The starting design is a 75-residue minibinder that lays two helices and a long connecting loop against its target, a flavin reductase from Alphaproteobacteria.

Starting design: YYDLFDDDFDDEDIDPKEYLSFLAKNPRADFFFFPADFDFDGEGDDDPAVRASRRAHYAARREALEAYRAYKRRR

Target: MTITAEEFKQGMRMLCGGVTIVTTKHAGQASGLTATAVCSLSAEPPRILACINRGGTTYGMVSQSRRFCVNVLTADQAELASCFAGMLRIGTEDRFNYGEWTRLTTGSPVLEDALASFDCTVSSIMDTGSHAIIIGDIVEVQVSPGGDPLLYMDGQFSTRGPIPDNGAGKGGARSSSAA

Computed backbone of the complex, before any changes:
């Protein structure tokens, strides 16, 4: 028994994700894509993973270059996120005309003002259906202080906000009833 | 005035920077509802799951373009 595409979308819209751009470089050409399916994997060894579509240029280049960078976006980088999601009809390398890019250890493009960047060598690639899980050994980290994260939830870009009242006194509201 | 979109855009009124700004401020499309890569400007792939994912992405992009055209028409 399998859920419908509509059921899947409804659920996934509620799973808030930090927005990233996964980048790589091979044979003098750069590629990158916007991704939210990124998470830490382990601290020892230091590893991160990203799930990326096998049908795009970036997957092919990561498979060849064996390196990539995960660039965590700030709240003011939604335009960049849309560009690297393929919303403009331009070649993947031309997307790098948006944003300011440098490099770290691997030579993968690193977004200069990202909230954080994880420069990685590929540890393994697990092909699944439409997507592959790319596991990276993190070889360098760059952090830019002071930014707020770009989040994606319910089809919308957003950022963090204060947590309302931290649960002061509400935990046992109706437990006083004598049973 | 020309834009660089090559799908079914009416390119007379589209500026790429305005379009990206519109998308950032007007979350009309579900273009990130799968937590994965949306870069589909690469080479073809015969895997049915990849083709289905690409088709879903192109549908989302078309919806976003149509929302932008409607927004521009109201201005």
């Amino acid at each position: 028994m399998t859920i419908t595409a509509e059921e899947f979308k409804q659920g996934m819209r509620m799973l808030c994700g930090g927005v990233t751009i996964v980048t790589t470089k091979h044979a003098g050409q750069a590629s990158g894509l916007t991704a939210t399916a990124v998470c830490s994997l382990s601290a020892e060894p230091p590893r991160i993973l990203a799930c990326i579509n096998r049908g795009g240029t970036t997957y092919g280049m990561v498979s060849q270059s064996r390196r990539f960078c995960v660039n965590v976006l700030t709240a003011d980088q939604a335009e960049l996120a849309s560009c690297f999601a393929g919303m403009l009809r331009i070649g993947t390398e031309d997307r790098f005309n948006y944003g300011e890019w440098t490099r770290l250890t691997t030579g993968s493009p690193v977004l200069e003002d990202a909230l954080a960047s994880f420069d990685c060598t590929v540890s393994s690639i697990m092909d699944t259906g439409s997507h592959a899980i790319i596991i990276g050994d993190i070889v360098e980290v760059q952090v830019s202080p002071g930014g707020d994260p770009l989040l994606y939830m319910d089809g919308q870009f957003s950022t963090r906000g204060p947590i309302p009242d931290n649960g002061a006194g509400k935990g046992g509201a109706r437990s006083s009833s004598a049973a | 005035y020309y834009d660089l979109f090559d799908d079914d855009f009416d390119d007379e009124d589209i500026d790429p920077k305005e379009y990206l700004s519109f998308l950032a401020k007007n979350p009309r499309a579900d273009f990130f509802f799968f937590p994965a890569d949306f870069d589909f400007d690469g080479e073809g792939d015969d895997d049915p799951a990849v083709r289905a994912s690409r088709r879903a992405h192109y549908a989302a992009r078309r919806e976003a373009l149509e929302a932008y055209r409607a927004y521009k028409r109201r201005r």

In the binder's first helix, L20 rests among target E79, S82, C83, L88 and Y98. The connecting loop sets F31 and F32 against target F157, and the second helix reaches target N53, M87 and S130. Binder aspartates pair with target R13, R54, R89 and R95. All structures and binding outcomes here are predictions from a modelled interface, not measurements.

## Variant 1

Would D6E+L20Q+P27K be expected to make binding worse or better?

Result: Far worse, in the prediction. No reliable bound arrangement emerges, so the new contacts are unknown. Polar glutamine may suit the largely hydrophobic patch around target C83, L88 and Y98 poorly, but its effect is not isolated. The starting design remains the working design.

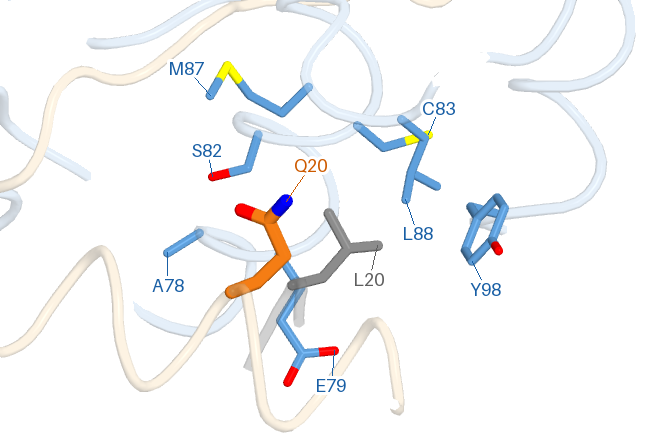
L20Q is overlaid on the earlier pose near target C83, L88 and Y98, with the old side chain gray, the new one orange and target residues blue. Dashes in these pictures mark polar contacts in a single prediction; the text goes by what most predictions agree on, which may be fewer bonds.

## Variant 2

Does F5R+L20G+D37T reduce the binder's predicted affinity?

Result: Yes, it does. Lacking a side chain, G20 gives up leucine's packing and only grazes target E79 and S82. T37 loosens the contact with target L33, while position 5 has no lasting contact either way. The emptied hydrophobic patch is a plausible cause.

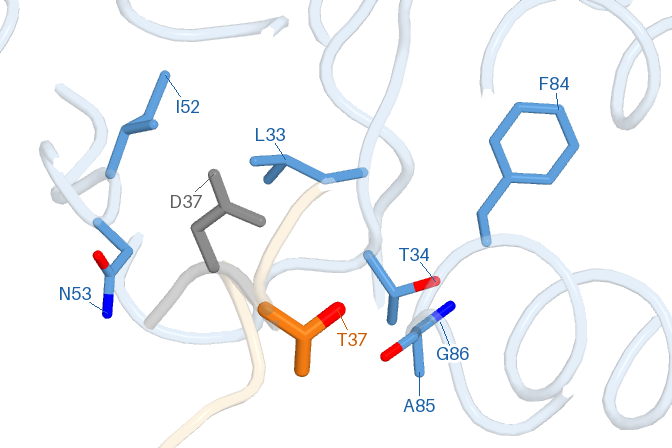
D37T is shown beside target L33, T34 and N53.

## Variant 3

What impact does L4M+Y19R+F32L+D47G have on modelled binding strength?

Result: It decreases sharply, and the binder cannot be placed with confidence. F32 had packed against target T34, A85, Y152 and F157, and D47 had paired with target R54. Losing both an aromatic ring and a salt bridge may matter, as may the new charge at binder position 19.

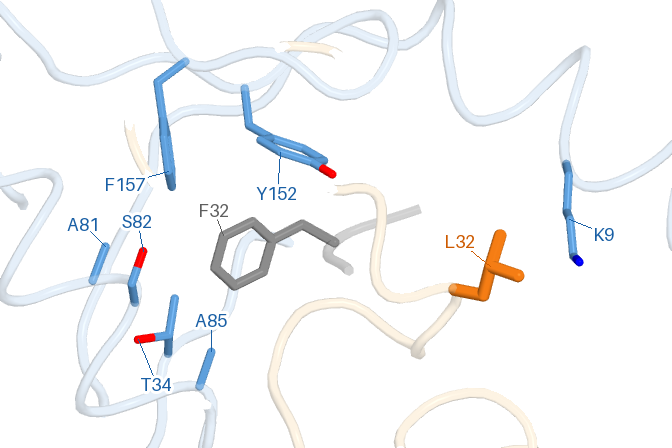
F32L is overlaid on the earlier pose among target T34, A85, Y152 and F157.

## Variant 4

Hypothetically, would A29P+A36Y+S53D+A60I make this a worse binder or a better one?

Result: Better, as computed. Y36 packs against target N53, whereas alanine met target H131, and D53 keeps serine's hydrogen bond to target N53. P29 and I60 touch the target only lightly. Tyrosine's broad ring and a stiffer loop could both help. All four mutations enter the working design.

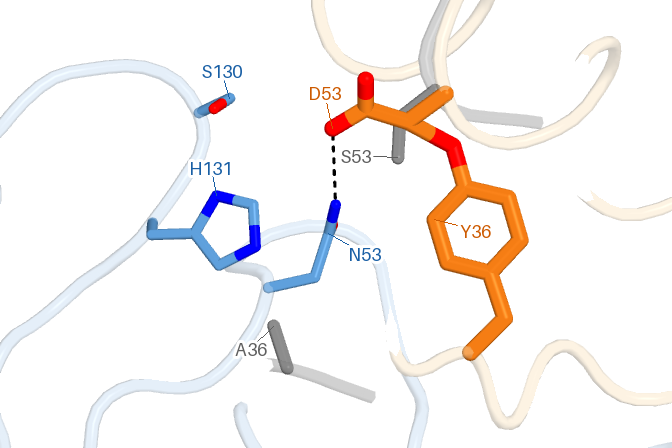
A36Y+S53D appears near target N53, S130 and H131, with the old binder overlaid on the new pose.

## Variant 5

Does F9K+Y36K+F38W lower the expected affinity?

Result: Yes, greatly, and no dependable complex forms in the model. F9 had rested on target L88 and R89, Y36 on target N53, and F38 on target G55 and G56. The lysines probably sacrifice ring packing while bringing positive charge toward an arginine-rich surface.

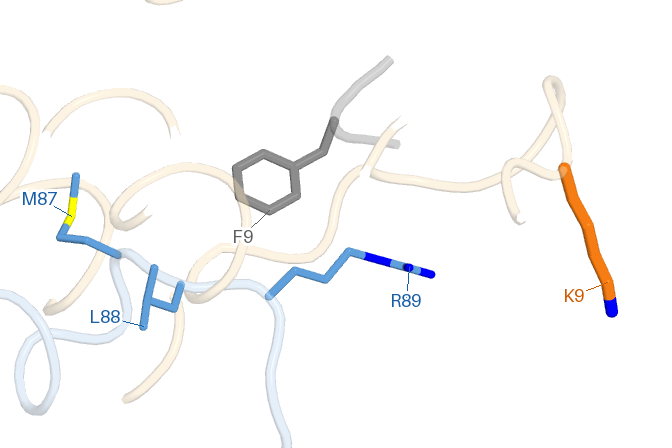
F9K is overlaid on the earlier pose beside target M87, L88 and R89.

## Variant 6

How does D10E+Y19S+D53E affect predicted binding strength?

Result: It falls steeply, leaving the binder's placement uncertain. Serine is probably too small to replace Y19 against target L88. Glutamate keeps the charge of D53, but its extra length could upset the hydrogen bond to target N53.

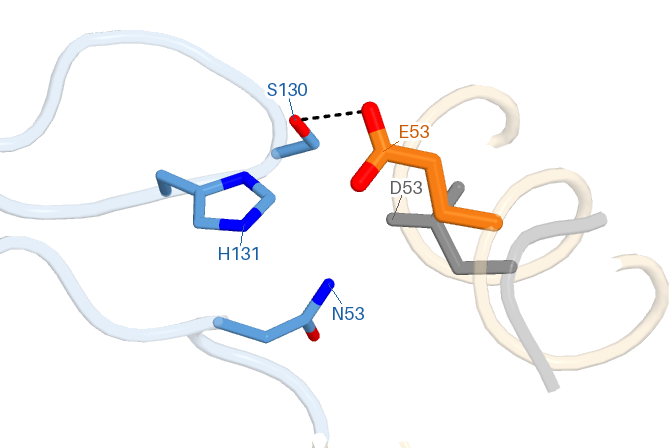
D53E is shown with target N53, S130 and H131.

## Variant 7

Would D10S+D30K+F38L+A64I worsen or improve binding in the model?

Result: It worsens it. D30 had formed salt bridges with target K9 and R13, whereas K30 merely brushes that arginine, as might be expected after a charge reversal. L38 also loses phenylalanine's packing against target G55 and G56. Either loss could contribute.

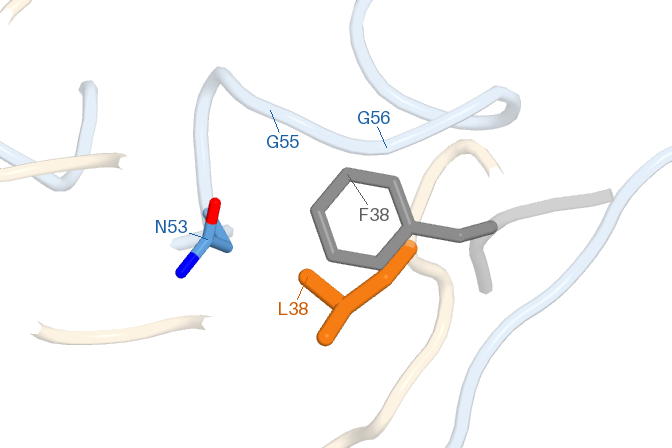
F38L is shown near target N53, G55 and G56.

## Variant 8

Does F9D+R61M+A64Y reduce the computed affinity?

Result: Yes, it does. D9 loses the ring's contacts with target L88 and R89. M61 still meets target M87 but cannot make arginine's hydrogen bond to the target G86 backbone. New packing between Y64 and target M87 apparently fails to compensate.

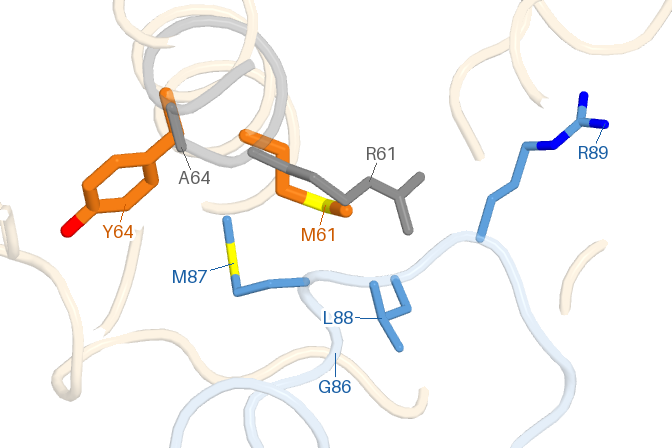
R61M+A64Y is shown along target G86, M87, L88 and R89.

## Variant 9

What does L20F+P35G+F40E do to modelled binding strength?

Result: It increases. F20 occupies leucine's patch and reaches target I90. G35 forms backbone hydrogen bonds with target T34 and N53, plausibly because glycine offers flexibility and the amide hydrogen that proline lacks. E40 replaces a glancing contact with a salt bridge to target R89. Any of these could help, and all three join the working design.

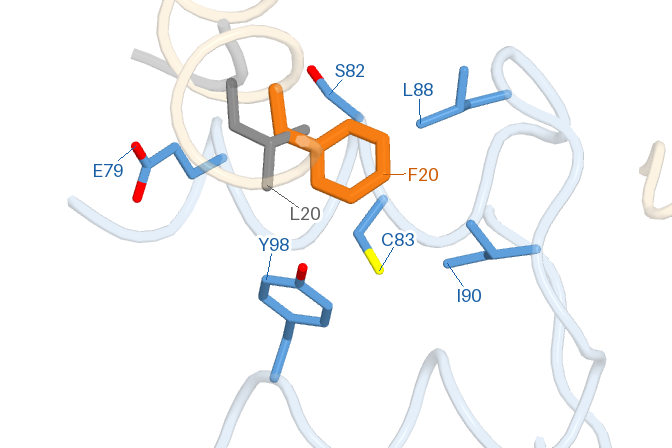
L20F is shown among target C83, L88, I90 and Y98.

## Variant 10

Is F20Y+E43P+V50I predicted to make binding worse or better?

Result: Neither, as predicted binding stays about the same. Y20 keeps phenylalanine's contacts and adds target E79. I50 stays on target R54 while trading target S130 for G55, and P43 remains peripheral. Gains and losses seem to balance, and the working design is unchanged.

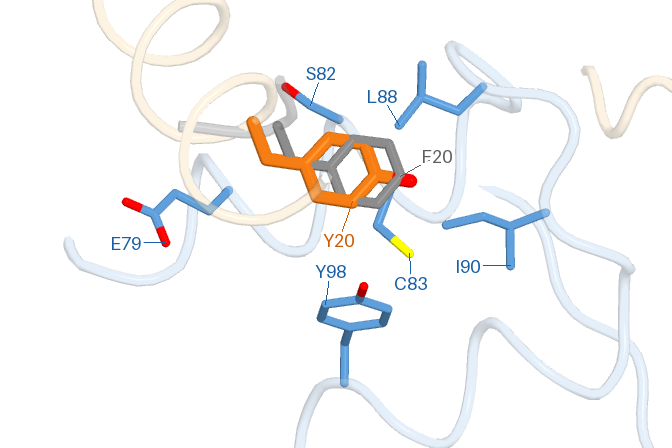
F20Y is shown among target E79, C83, L88 and Y98.

## Variant 11

Does Y36F+D47Y+D53H+A64D weaken the expected affinity?

Result: Yes, by a wide margin. Y47 touches target R54 but loses aspartate's salt bridge. H53 gives up the hydrogen bond to target N53 and leans on target H131, which F36 no longer packs against. Packing seems a poor substitute for these polar interactions.

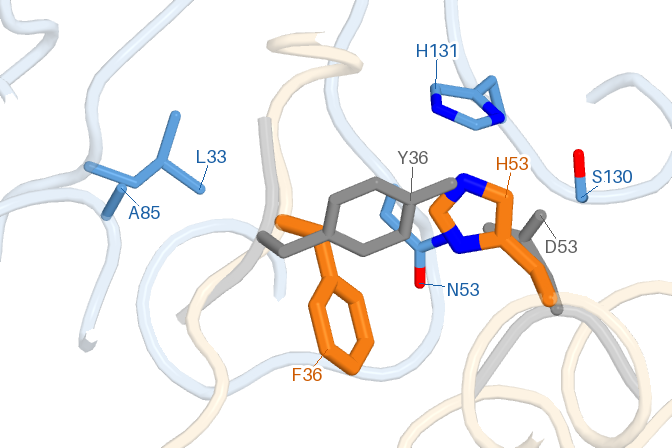
Y36F+D53H is shown near target N53, S130 and H131.

## Variant 12

What is the impact of Y19R+F20Y+D30T on computed binding strength?

Result: It drops heavily, with no trustworthy bound structure. Y19 had packed against target M87 and L88 and hydrogen-bonded to the former's backbone, while D30 had paired with target R13. Since F20Y is tolerated in variant 10, the other two mutations are likelier causes.

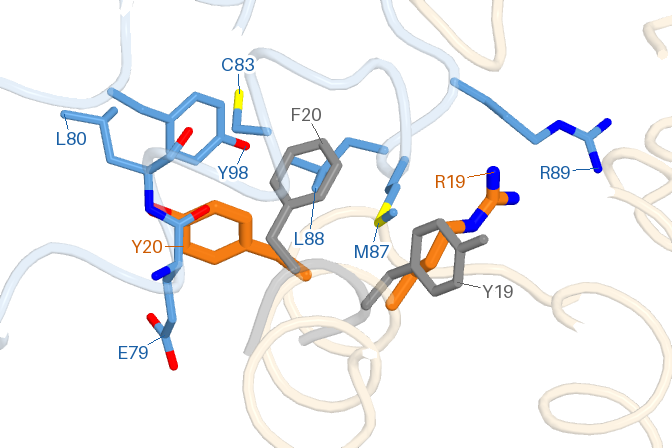
Y19R+F20Y is shown beside target M87, L88 and Y98.

## Variant 13

Hypothetically, would F32Q+Y36L+E43G hurt binding or help it?

Result: It hurts predicted binding. In the working design, F32 lies against target K9, M12 and R13; glutamine instead hydrogen-bonds to the target L15 backbone. L36 loses tyrosine's packing with target N53 and H131. Reduced aromatic contact may explain the decline.

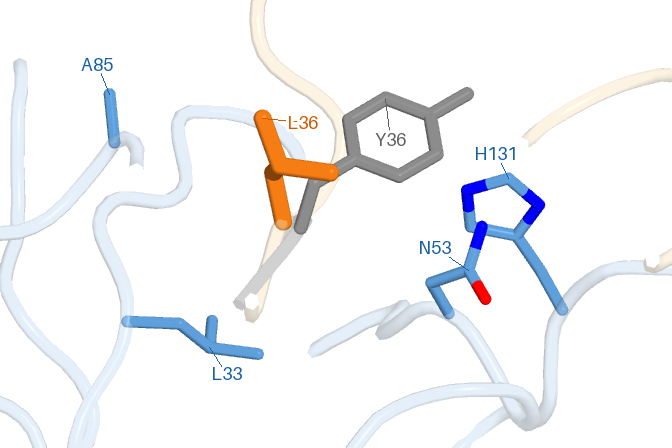
Y36L is shown with target L33, N53, A85 and H131.

## Variant 14

Does Y19V+D37W+E40Y reduce the modelled affinity?

Result: Yes, it does. D37 had hydrogen-bonded to target T57 and T58; bulky W37 lies instead against target T34, A35, T36 and A85, and the binder shifts. V19 lets go of target M87, and Y40 loses the salt bridge to target R89. The new packing seemingly cannot repay these losses.

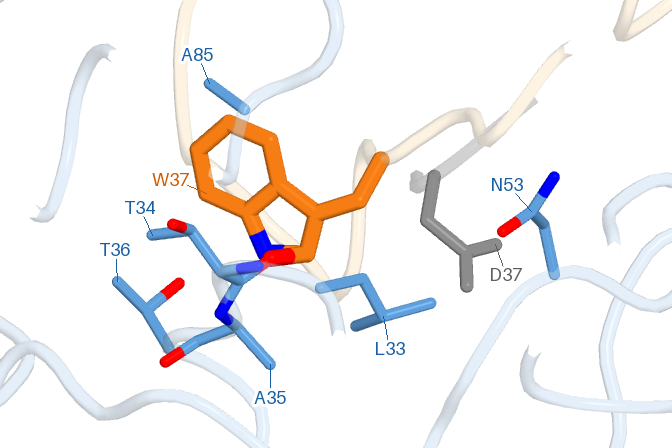
D37W appears near target T34, A35, T36 and A85, with the old binder overlaid on the new pose.

## Variant 15

How does P16T+G35F+Y36V change predicted binding strength?

Result: It decreases greatly. T16 preserves the contact with target L88, but F35 loses glycine's backbone hydrogen bonds, and V36 no longer packs against target N53 and H131. The damage therefore seems to lie in the connecting loop.

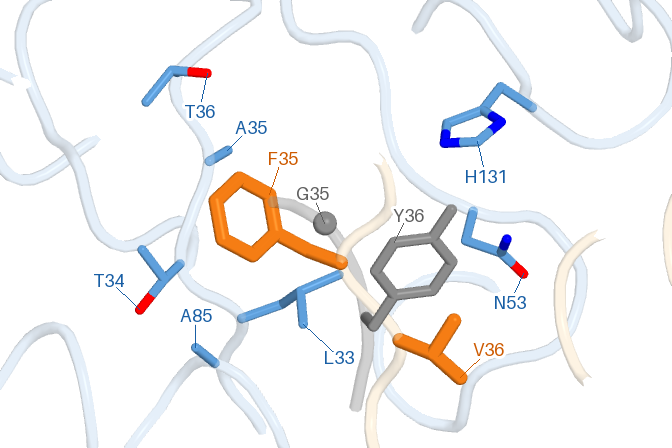
G35F+Y36V is shown beside target T34, N53 and H131.

## Variant 16

Would Y19L+Y36A+D45P be expected to leave binding worse or better?

Result: Worse, in the model. L19 keeps target L88 but loses tyrosine's packing and hydrogen bond with target M87. A36 only skims the surface. P45 gains packing against target R54, which apparently does not offset the removal of both tyrosines.

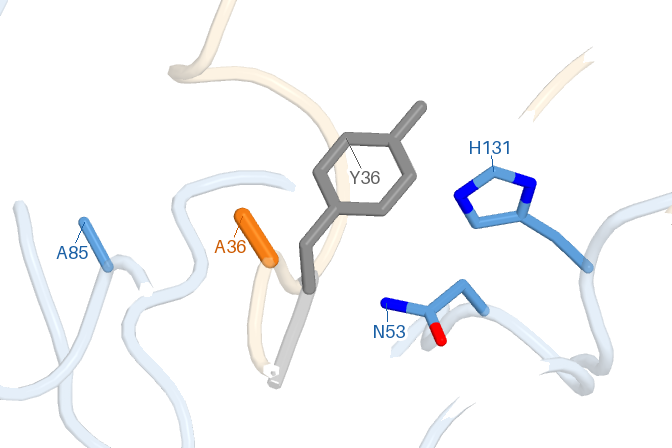
Y36A is shown near target N53, A85 and H131.

## Variant 17

Does S21A+R28P+F31A lower the predicted affinity?

Result: No, it raises it. A21 loses a hydrogen bond to target E79, and A31 sheds packing against target A85, M87 and Y152, though positions 28 and 31 keep their backbone hydrogen bonds to that tyrosine. These local contacts do not explain the gain. Proline may steady the loop, and elsewhere the backbones of binder D6 and F9 gain hydrogen bonds to target R89. The working design takes all three mutations.

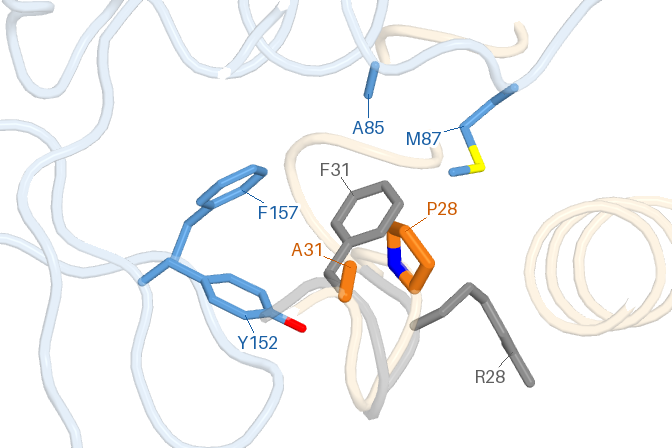
R28P+F31A is shown with target A85, M87, Y152 and F157.

## Variant 18

What effect does I14M+E40R+D45V have on computed binding strength?

Result: It decreases. R40 loses glutamate's salt bridge with target R89 and meets target G56 instead, while binder D6 and F9 lose their hydrogen bonds to that same arginine. M14 retains target L88 and V45 makes only faint contact, so the charge reversal is the likeliest cause.

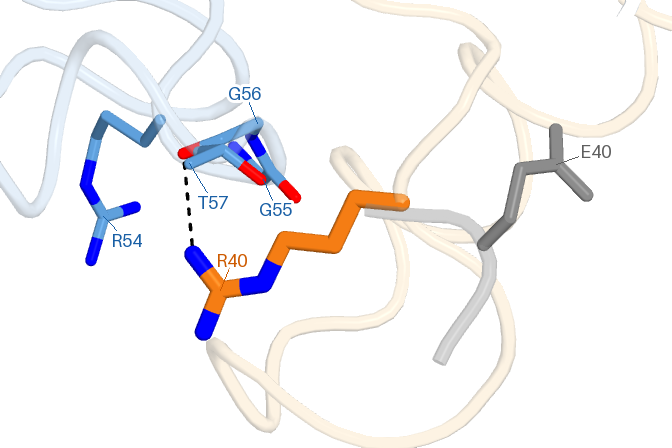
E40R appears near target R54, G55, G56 and T57, with the old binder overlaid on the new pose.

## What the target favors

The best design is variant 17, which carries L20F+S21A+R28P+A29P+F31A+P35G+A36Y+F40E+S53D+A60I. It is predicted to bind far better than the start, through a confidently modelled interface.

Final design: YYDLFDDDFDDEDIDPKEYFAFLAKNPPPDAFFFGYDFDEDGEGDDDPAVRADRRAHYAIRREALEAYRAYKRRR

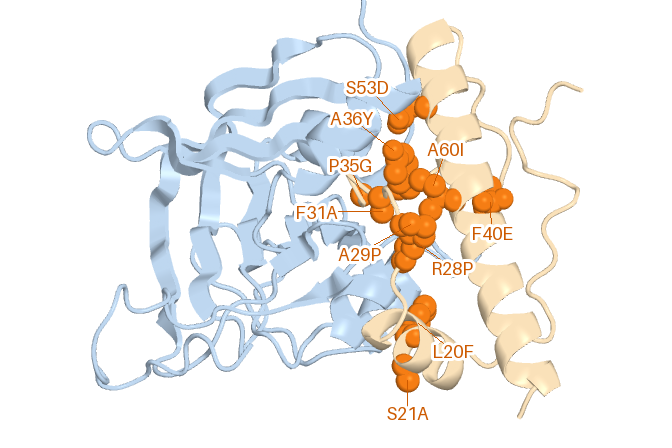
The final complex shows the target in pale blue and the binder in pale orange, with side chains that differ from the start as orange spheres.

Because the mutations come in groups, each preference is an inference. On the binder's first helix, the predictions favor a large hydrophobic residue at position 20, with phenylalanine or tyrosine covering target C83, L88, I90 and Y98. Alongside it, binder Y19 and L23 cover target M87, and binder I14 and P16 meet target L88.

They also favor acidic residues at binder positions 30, 40 and 47, facing target R13, R89 and R54 respectively. The binder's loops do best with phenylalanine at 9 and 32, glycine at 35, aspartate at 37 and a backbone able to hydrogen-bond to target Y152, while position 31 needs no ring. A short polar side chain suits binder position 53. Every variant that replaces Y36 fares worse, although its packing with target N53 and H131 is absent from the final model.

The predictions disfavor a tiny or nonaromatic polar residue at binder position 20, replacement of Y19, bulk at 35 or 37, and positive charge where the binder faces the target's arginines.